Design review: a minibinder for a Knr4/Smi1-like domain-containing protein

The target, a Knr4/Smi1-like domain-containing protein from Planctomycetota: MSFVDRLAKQWNLTDVSPDALVTADAIASFENRFALTLPNDVRAFYERFNGLLDMDNDLNRFWPIGELDTVPAIVEPYSGTPDYGGISSRLPHAERYFAFADHSIWVHVYAIRLAEHPDSNTSIVWIADGNTFDILADTFAGFWEMYLTSLDRVLVP

The starting binder, 85 residues long: GKLTASEVLDEDGDEEIAQEFADQMKDRPDDWKYFAVSFTVEGGDLIVTVTLDEDDLDDDEKEDQEKKVVLLLASARMLFELFLQ

Folding the sequences together gives this model.
Amino acid sequence: MSFVDRLAKQWNLTDVSPDALVTADAIASFENRFALTLPNDVRAFYERFNGLLDMDNDLNRFWPIGELDTVPAIVEPYSGTPDYGGISSRLPHAERYFAFADHSIWVHVYAIRLAEHPDSNTSIVWIADGNTFDILADTFAGFWEMYLTSLDRVLVP
Amino acid sequence: GKLTASEVLDEDGDEEIAQEFADQMKDRPDDWKYFAVSFTVEGGDLIVTVTLDEDDLDDDEKEDQEKKVVLLLASARMLFELFLQ
């Protein structure tokens, strides 16, 4: 069973299917905007879900693909608490990380490193403020495996 | 109907600090687009209020929403504690 099928079951979305043309257009728009091609596991997720429009039962929001942007563009300038200032200078390759989720309304965020080529190295980072981050997984599928089997390690790495 | 819950985050505390926090949370409109969460200061108390819609939900769905209210209140407390640091 793919991680996508397991997520659909956990989120009670097995009988909900997105409009294939709408999802294909949203994915293409993202790839065009950032001049990249998504890895297959990332593409599979957004083909099945355009984020989780409501929170999961643990206050995690998974953003629609049209709301993803780089850590310097959307995380570092986040106003208020916590203060994410300085994260762009401390996270190696911050400009290649795309924020895709938050926990407890920006108490911390999750981002994925995406390169131009889909077979390039990916990485999933947890960011708690401008000085605090940790690498959770090497692939998007690996992050979701941790989410499905060991959620407390995702929430408090 | 609507599920509404409130919690006192800071009782009889520094009103100026509580108001500064409440004002900062008001500047985060995109964070709240999925929930009706507000922060107010009344007589030195900092209060968070969460309102969620329970229309057209079955009993299991209502229970899930009620759990989310509890977690949102806990998140608001965590944010206030971070703000004080």

The site on the target is mostly loop. One stretch runs from Asp54 to Leu59, with Arg61 nearby, and another from Tyr78 to Pro82. A third, Ser104 to Trp106, leads into Val107 on a strand. The binder meets this surface mainly with its first helix, the loop that follows, and its second helix. All structures and binding outcomes described here come from computation, and none has been measured.

The first mutant, Gln24Glu, is predicted to bind about as well as the starting design. In the binder's first helix, Gln24 rests against target Gly80 and hydrogen bonds to Thr81. Glutamate, similar in shape but charged, keeps both contacts and adds a hydrogen bond to the Thr81 backbone. The extra bond brings no evident benefit, and the edit is not kept.

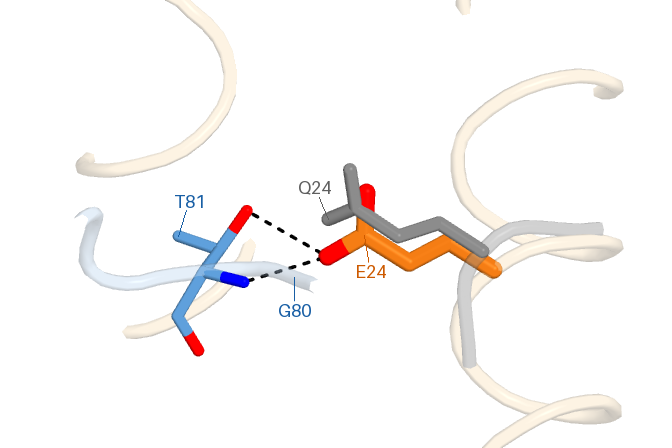
Gln24Glu beside target Gly80 and Thr81, with the old side chain gray, the new one orange and target residues blue. The close-ups each come from a single predicted structure, whose polar contacts are dashed; the discussion ignores those that don't recur across predictions.

Asp31Ile/Lys68Thr gives a predicted loss against the starting design. Binder Asp31, in the loop, hydrogen bonds to target Tyr78 and Trp106 and, through its backbone, to Arg61, while also touching Ile105. Lys68, in the second helix, hydrogen bonds to the backbone of target Met55. Isoleucine has no polar side-chain group and threonine lacks lysine's reach, so either edit could be costly. The mutant cannot be placed reliably on the target, which leaves its contacts unknown.

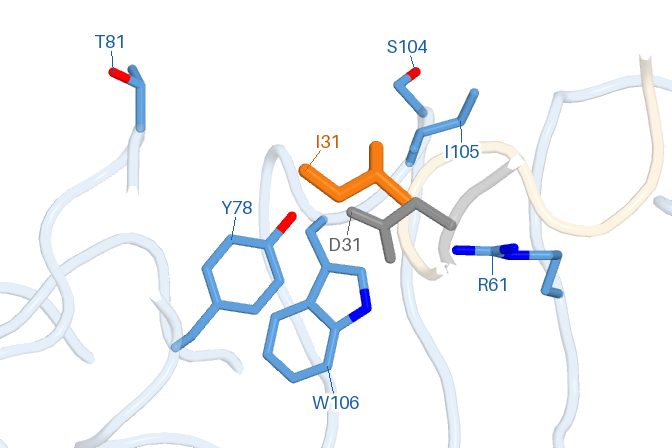
Asp31Ile, overlaid on the earlier design's pose, with target Arg61, Tyr78, Thr81, Ser104, Ile105 and Trp106.

Gln24His/Lys68Trp is predicted to bind worse than the starting design. Rigid rings replace two flexible side chains that hydrogen bond to target Thr81 and Met55, and again the modelled placement is uncertain. Both double mutants remove binder Lys68, which suggests that it matters, though neither tests it alone.

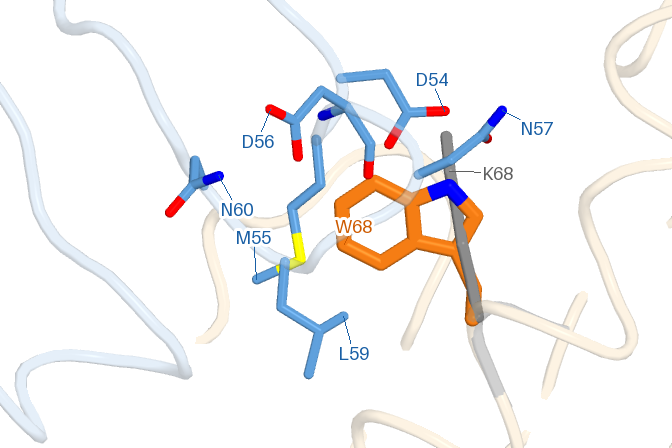
Lys68Trp, overlaid on the earlier design's pose, with the target loop from Asp54 to Asn57, Leu59 and Asn60.

Pro29Phe is predicted to bind better and becomes the best design so far. The proline, in the binder's first helix, has no consistent contact with the target, whereas phenylalanine lies against target Ile105. Covering that hydrophobic side chain is a plausible source of the gain. Other binder residues also find new partners on the target: Trp32 meets Met55, Leu82 meets Val107 and Phe83 meets Thr81. Meanwhile, binder Asp31 lets go of target Arg61 and Tyr78 and is left without a lasting contact.

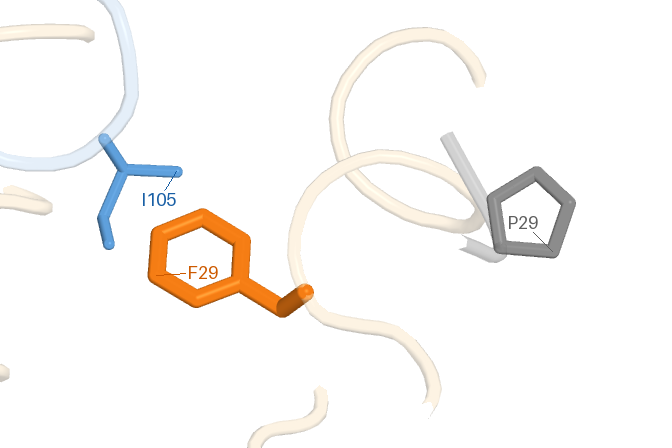
Pro29Phe beside target Ile105, with the old binder overlaid on the new pose.

With Ala76Met, predicted binding stays level with the Pro29Phe design. Neither side chain at this position in the second helix engages the target consistently, so the added bulk appears to go unused. Contacts shift elsewhere: binder Lys33 gains a salt bridge to target Asp54, for example, while binder Lys68 and Leu72 stop packing against target Met55. Ala76 stays.

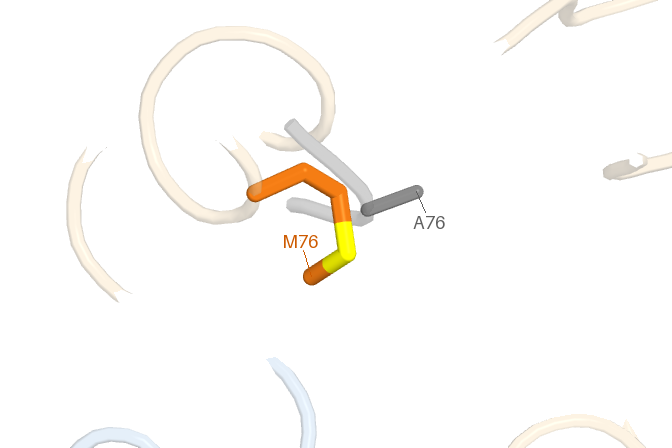
Ala76Met, with no target residue close enough to be drawn.

Ser75Ala also leaves predicted binding essentially unchanged. From the binder's second helix, Ser75 hydrogen bonds to both the backbone and the side chain of target Ser104. Alanine simply sits against that residue, and binder Leu82 loses touch with target Val107. The hydroxyl seems dispensable, perhaps because its bonds only replace those it would make with water. The edit is not carried forward.

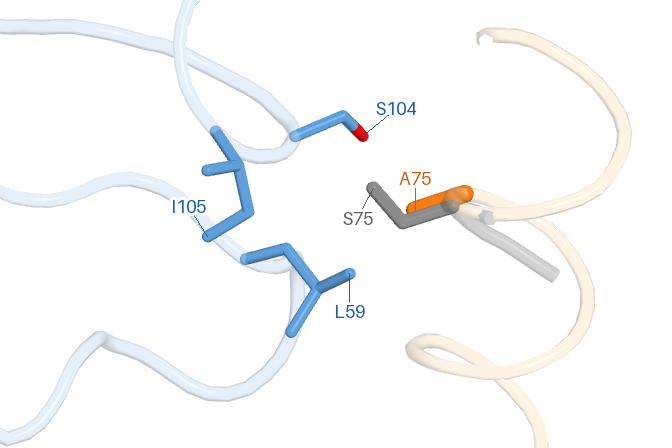
Ser75Ala with target Leu59, Ser104 and Ile105.

Asp31His/Phe83Leu is predicted to bind worse than the Pro29Phe design. His31 only grazes target Arg61 and lacks aspartate's negative charge. At the end of the second helix, Leu83 keeps little of the contact that the phenylalanine ring makes with target Thr81, and binder Leu82 comes away from target Val107. Either the lost charge or the thinner packing could be responsible, and both edits are dropped.

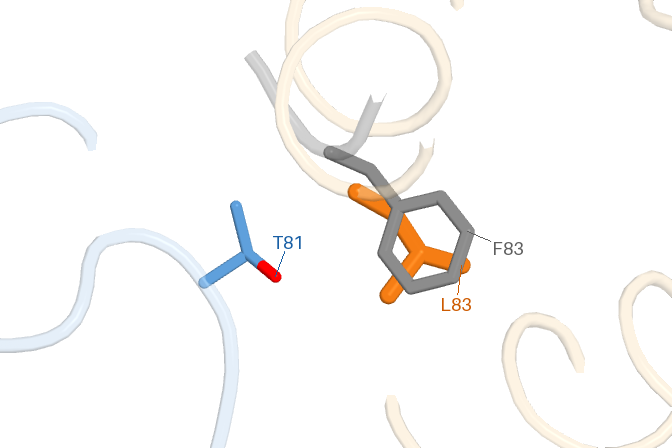
Phe83Leu beside target Thr81.

Trp32Ile/Ser75Val brings a large predicted gain and becomes the best design so far, with Phe29 retained. In the binder's loop, Ile32 lies against target Met55 and Ile105, just as the bulkier tryptophan does. Val75 trades serine's hydrogen bonds for packing against target Ser104. Binder Lys33 now forms a salt bridge with target Asp54, and binder Lys68 reaches target Leu59 and the Asp56 backbone. Some packing is lost, that of binder Lys68 and Leu72 on target Met55 and of binder Leu82 on target Val107. The two compact, branched side chains may let the surfaces fit more closely, but neither is tested alone, so the credit belongs to the pair.

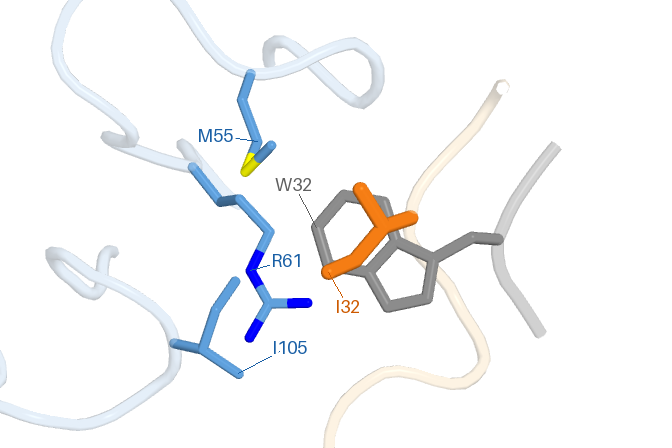
Trp32Ile with target Met55, Arg61 and Ile105.

Leu79Ser is predicted to bind far worse than this new best design. Leu79, in the second helix, makes a hydrophobic contact with target Val107. The small, polar serine gives that up and only brushes target Thr81. Binder Lys68 also loses its contacts with target Asp56 and Asn57, and binder Leu82 its contact with target Thr81. The leucine probably helps seat the whole helix, and it stays.

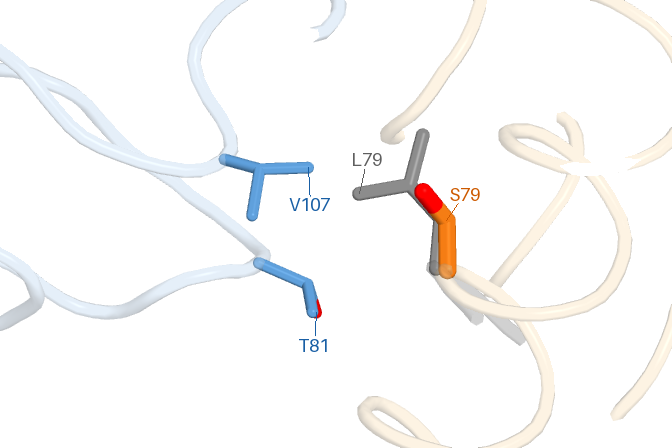
Leu79Ser with target Thr81 and Val107.

Arg28Trp produces a large predicted loss. From the binder's first helix, Arg28 packs against target Tyr78 and Ile105 and hydrogen bonds to Tyr78 and to the backbones of Thr81 and Ile105. It thus ties two target loops together. Tryptophan offers plenty of surface but only one side-chain hydrogen bond donor, so it is unlikely to reproduce that network. No dependable binding arrangement emerges for the mutant.

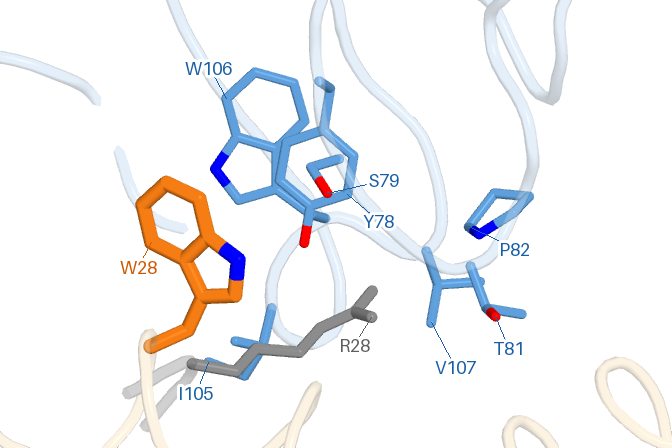
Arg28Trp, overlaid on the earlier design's pose, with target Tyr78, Ser79, Thr81, Pro82 and Ile105 to Val107.

For Asp31Lys, the prediction is worse binding than the best design so far. Neither residue holds a steady contact with the target, and the only contact lost is that of binder Lys68 with target Asn57, so the contacts explain little. One possibility is that reversing the charge turns a loose attraction to nearby target Arg61 into repulsion. Asp31 remains.

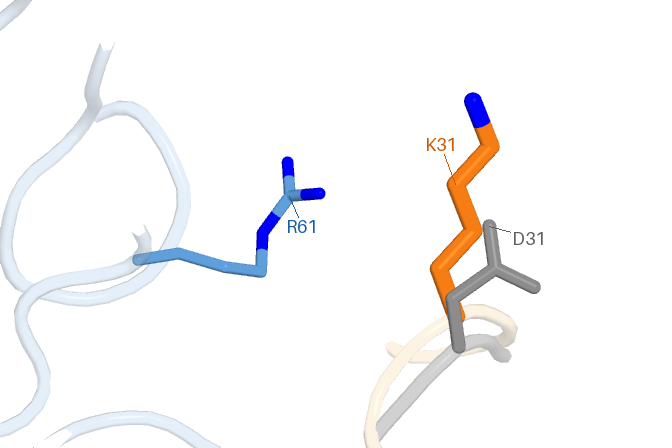
Asp31Lys near target Arg61.

Arg28Leu is predicted to bind much worse. Leucine still packs against target Tyr78, but it loses the contact with Ile105 and all of arginine's hydrogen bonds. Binder Gln24 and Lys68 also lose their bonds to the backbones of target Thr81 and Asp56, respectively. Hydrophobic contact alone appears to be a poor substitute for arginine's polar tip.

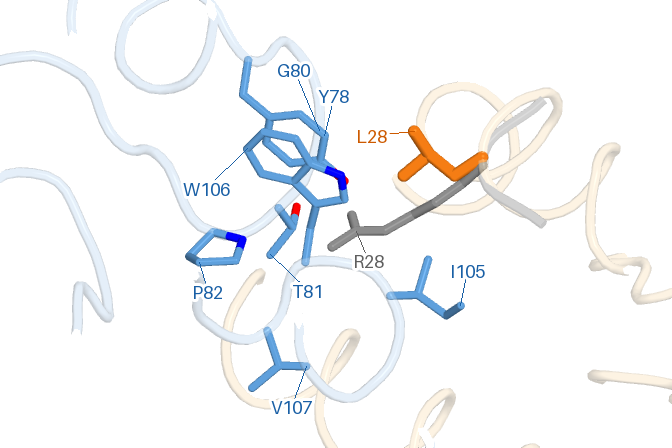
Arg28Leu with target Tyr78, Gly80 to Pro82 and Ile105 to Val107.

Met25Tyr/Arg28Glu comes out as a large predicted loss. In the first helix, Tyr25 hydrogen bonds to target Thr81 and packs against Ile105, where methionine has no regular partner. Glu28 touches target Ile105 and bonds to Arg61 through its own backbone, but its carboxylate cannot donate hydrogen bonds as arginine does. Binder Val75 gains contact with target Leu59, while binder Gln24 loses its bonds to target Thr81 and the salt bridge to target Asp54 breaks. Given the single edits at position 28, removing arginine is the likely cause, and the value of Tyr25 alone is unknown.

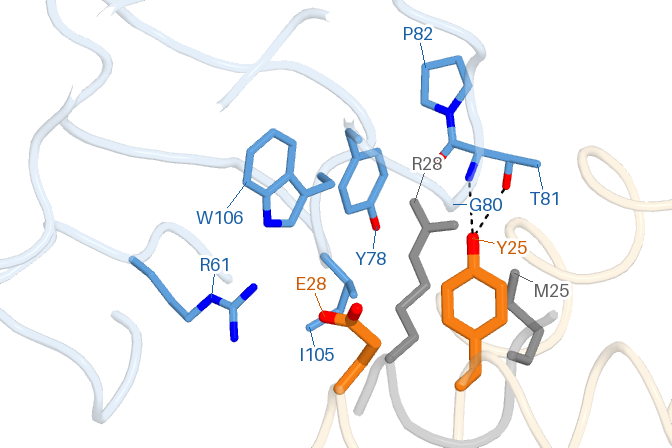
Met25Tyr/Arg28Glu with target Arg61, Tyr78, Gly80 to Pro82, Ile105 and Trp106.

Asp31Glu makes no appreciable difference to predicted binding and is not kept. The longer side chain just reaches target Arg61. This is the one replacement at position 31 that preserves the negative charge, and the one that comes without a predicted loss. That fits a role for charge, although the isoleucine and histidine edits each came with a second change.

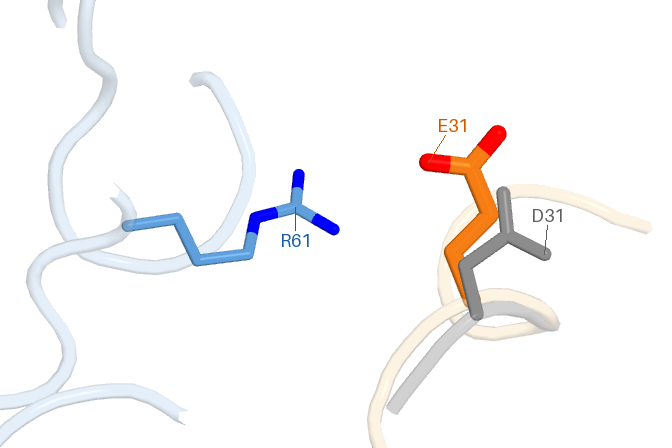
Asp31Glu near target Arg61.

Arg28Tyr is predicted to bind far worse than the best design so far, and its position on the target is too uncertain to assign contacts. A rigid ring with one hydroxyl presumably cannot serve target Tyr78, Thr81 and Ile105 at once. As with the other replacements at this position, the loss is consistent with a need for arginine's reach and multiple donors.

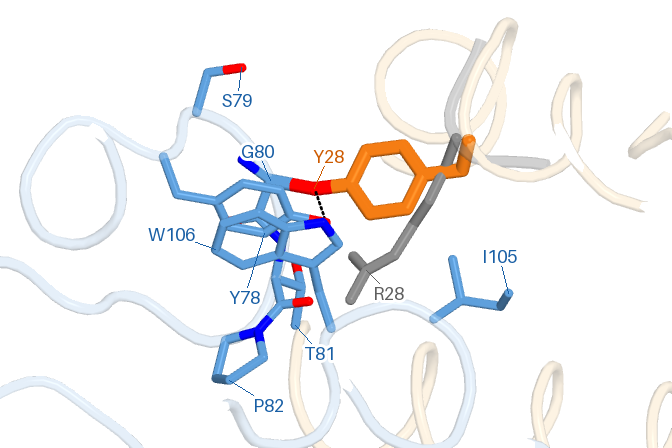
Arg28Tyr, overlaid on the earlier design's pose, with target Tyr78 to Pro82, Ile105 and Trp106.

The best design overall carries Pro29Phe/Trp32Ile/Ser75Val. It is predicted to bind far better than the starting design, and its interface is modelled with confidence.

Its sequence: GKLTASEVLDEDGDEEIAQEFADQMKDRFDDIKYFAVSFTVEGGDLIVTVTLDEDDLDDDEKEDQEKKVVLLLAVARMLFELFLQ

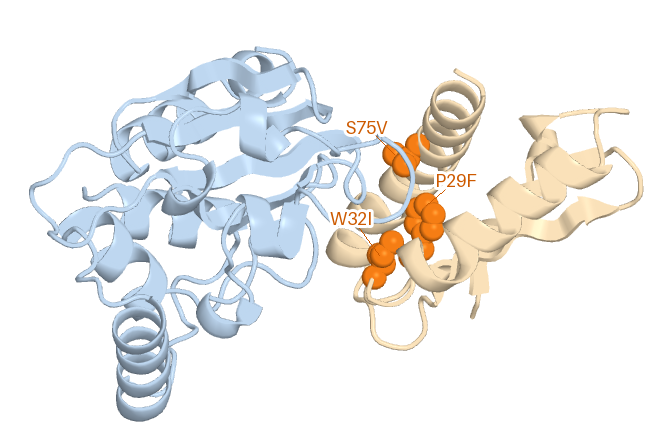
The final complex, with the target pale blue, the binder pale orange and the side chains that differ from the start shown as orange spheres.

Against this target, the predictions favor a hydrogen-bonding anchor supported by hydrophobic packing. The anchor is binder Arg28, which links target Tyr78 to the backbones of Thr81 and Ile105. The packing comes from phenylalanine at binder position 29 against target Ile105, leucine at 79 against Val107, and the compact pair of isoleucine at 32 and valine at 75 against Met55, Ile105 and Ser104. Binder Leu71 and Leu72 cover target Leu59, binder Met78 adds to the contact with target Val107, and binder Lys33 pairs with target Asp54, though none of these three interactions is tested directly.

The predictions also favor an acidic residue at binder position 31 and, less certainly, lysine at 68 to reach the backbone of target Met55 and Asp56. Position 24 accepts glutamine or glutamate, and methionine at 76 adds nothing. The changes to avoid are an aromatic, aliphatic or acidic replacement for Arg28, a small polar residue at 79, and a positive charge at 31.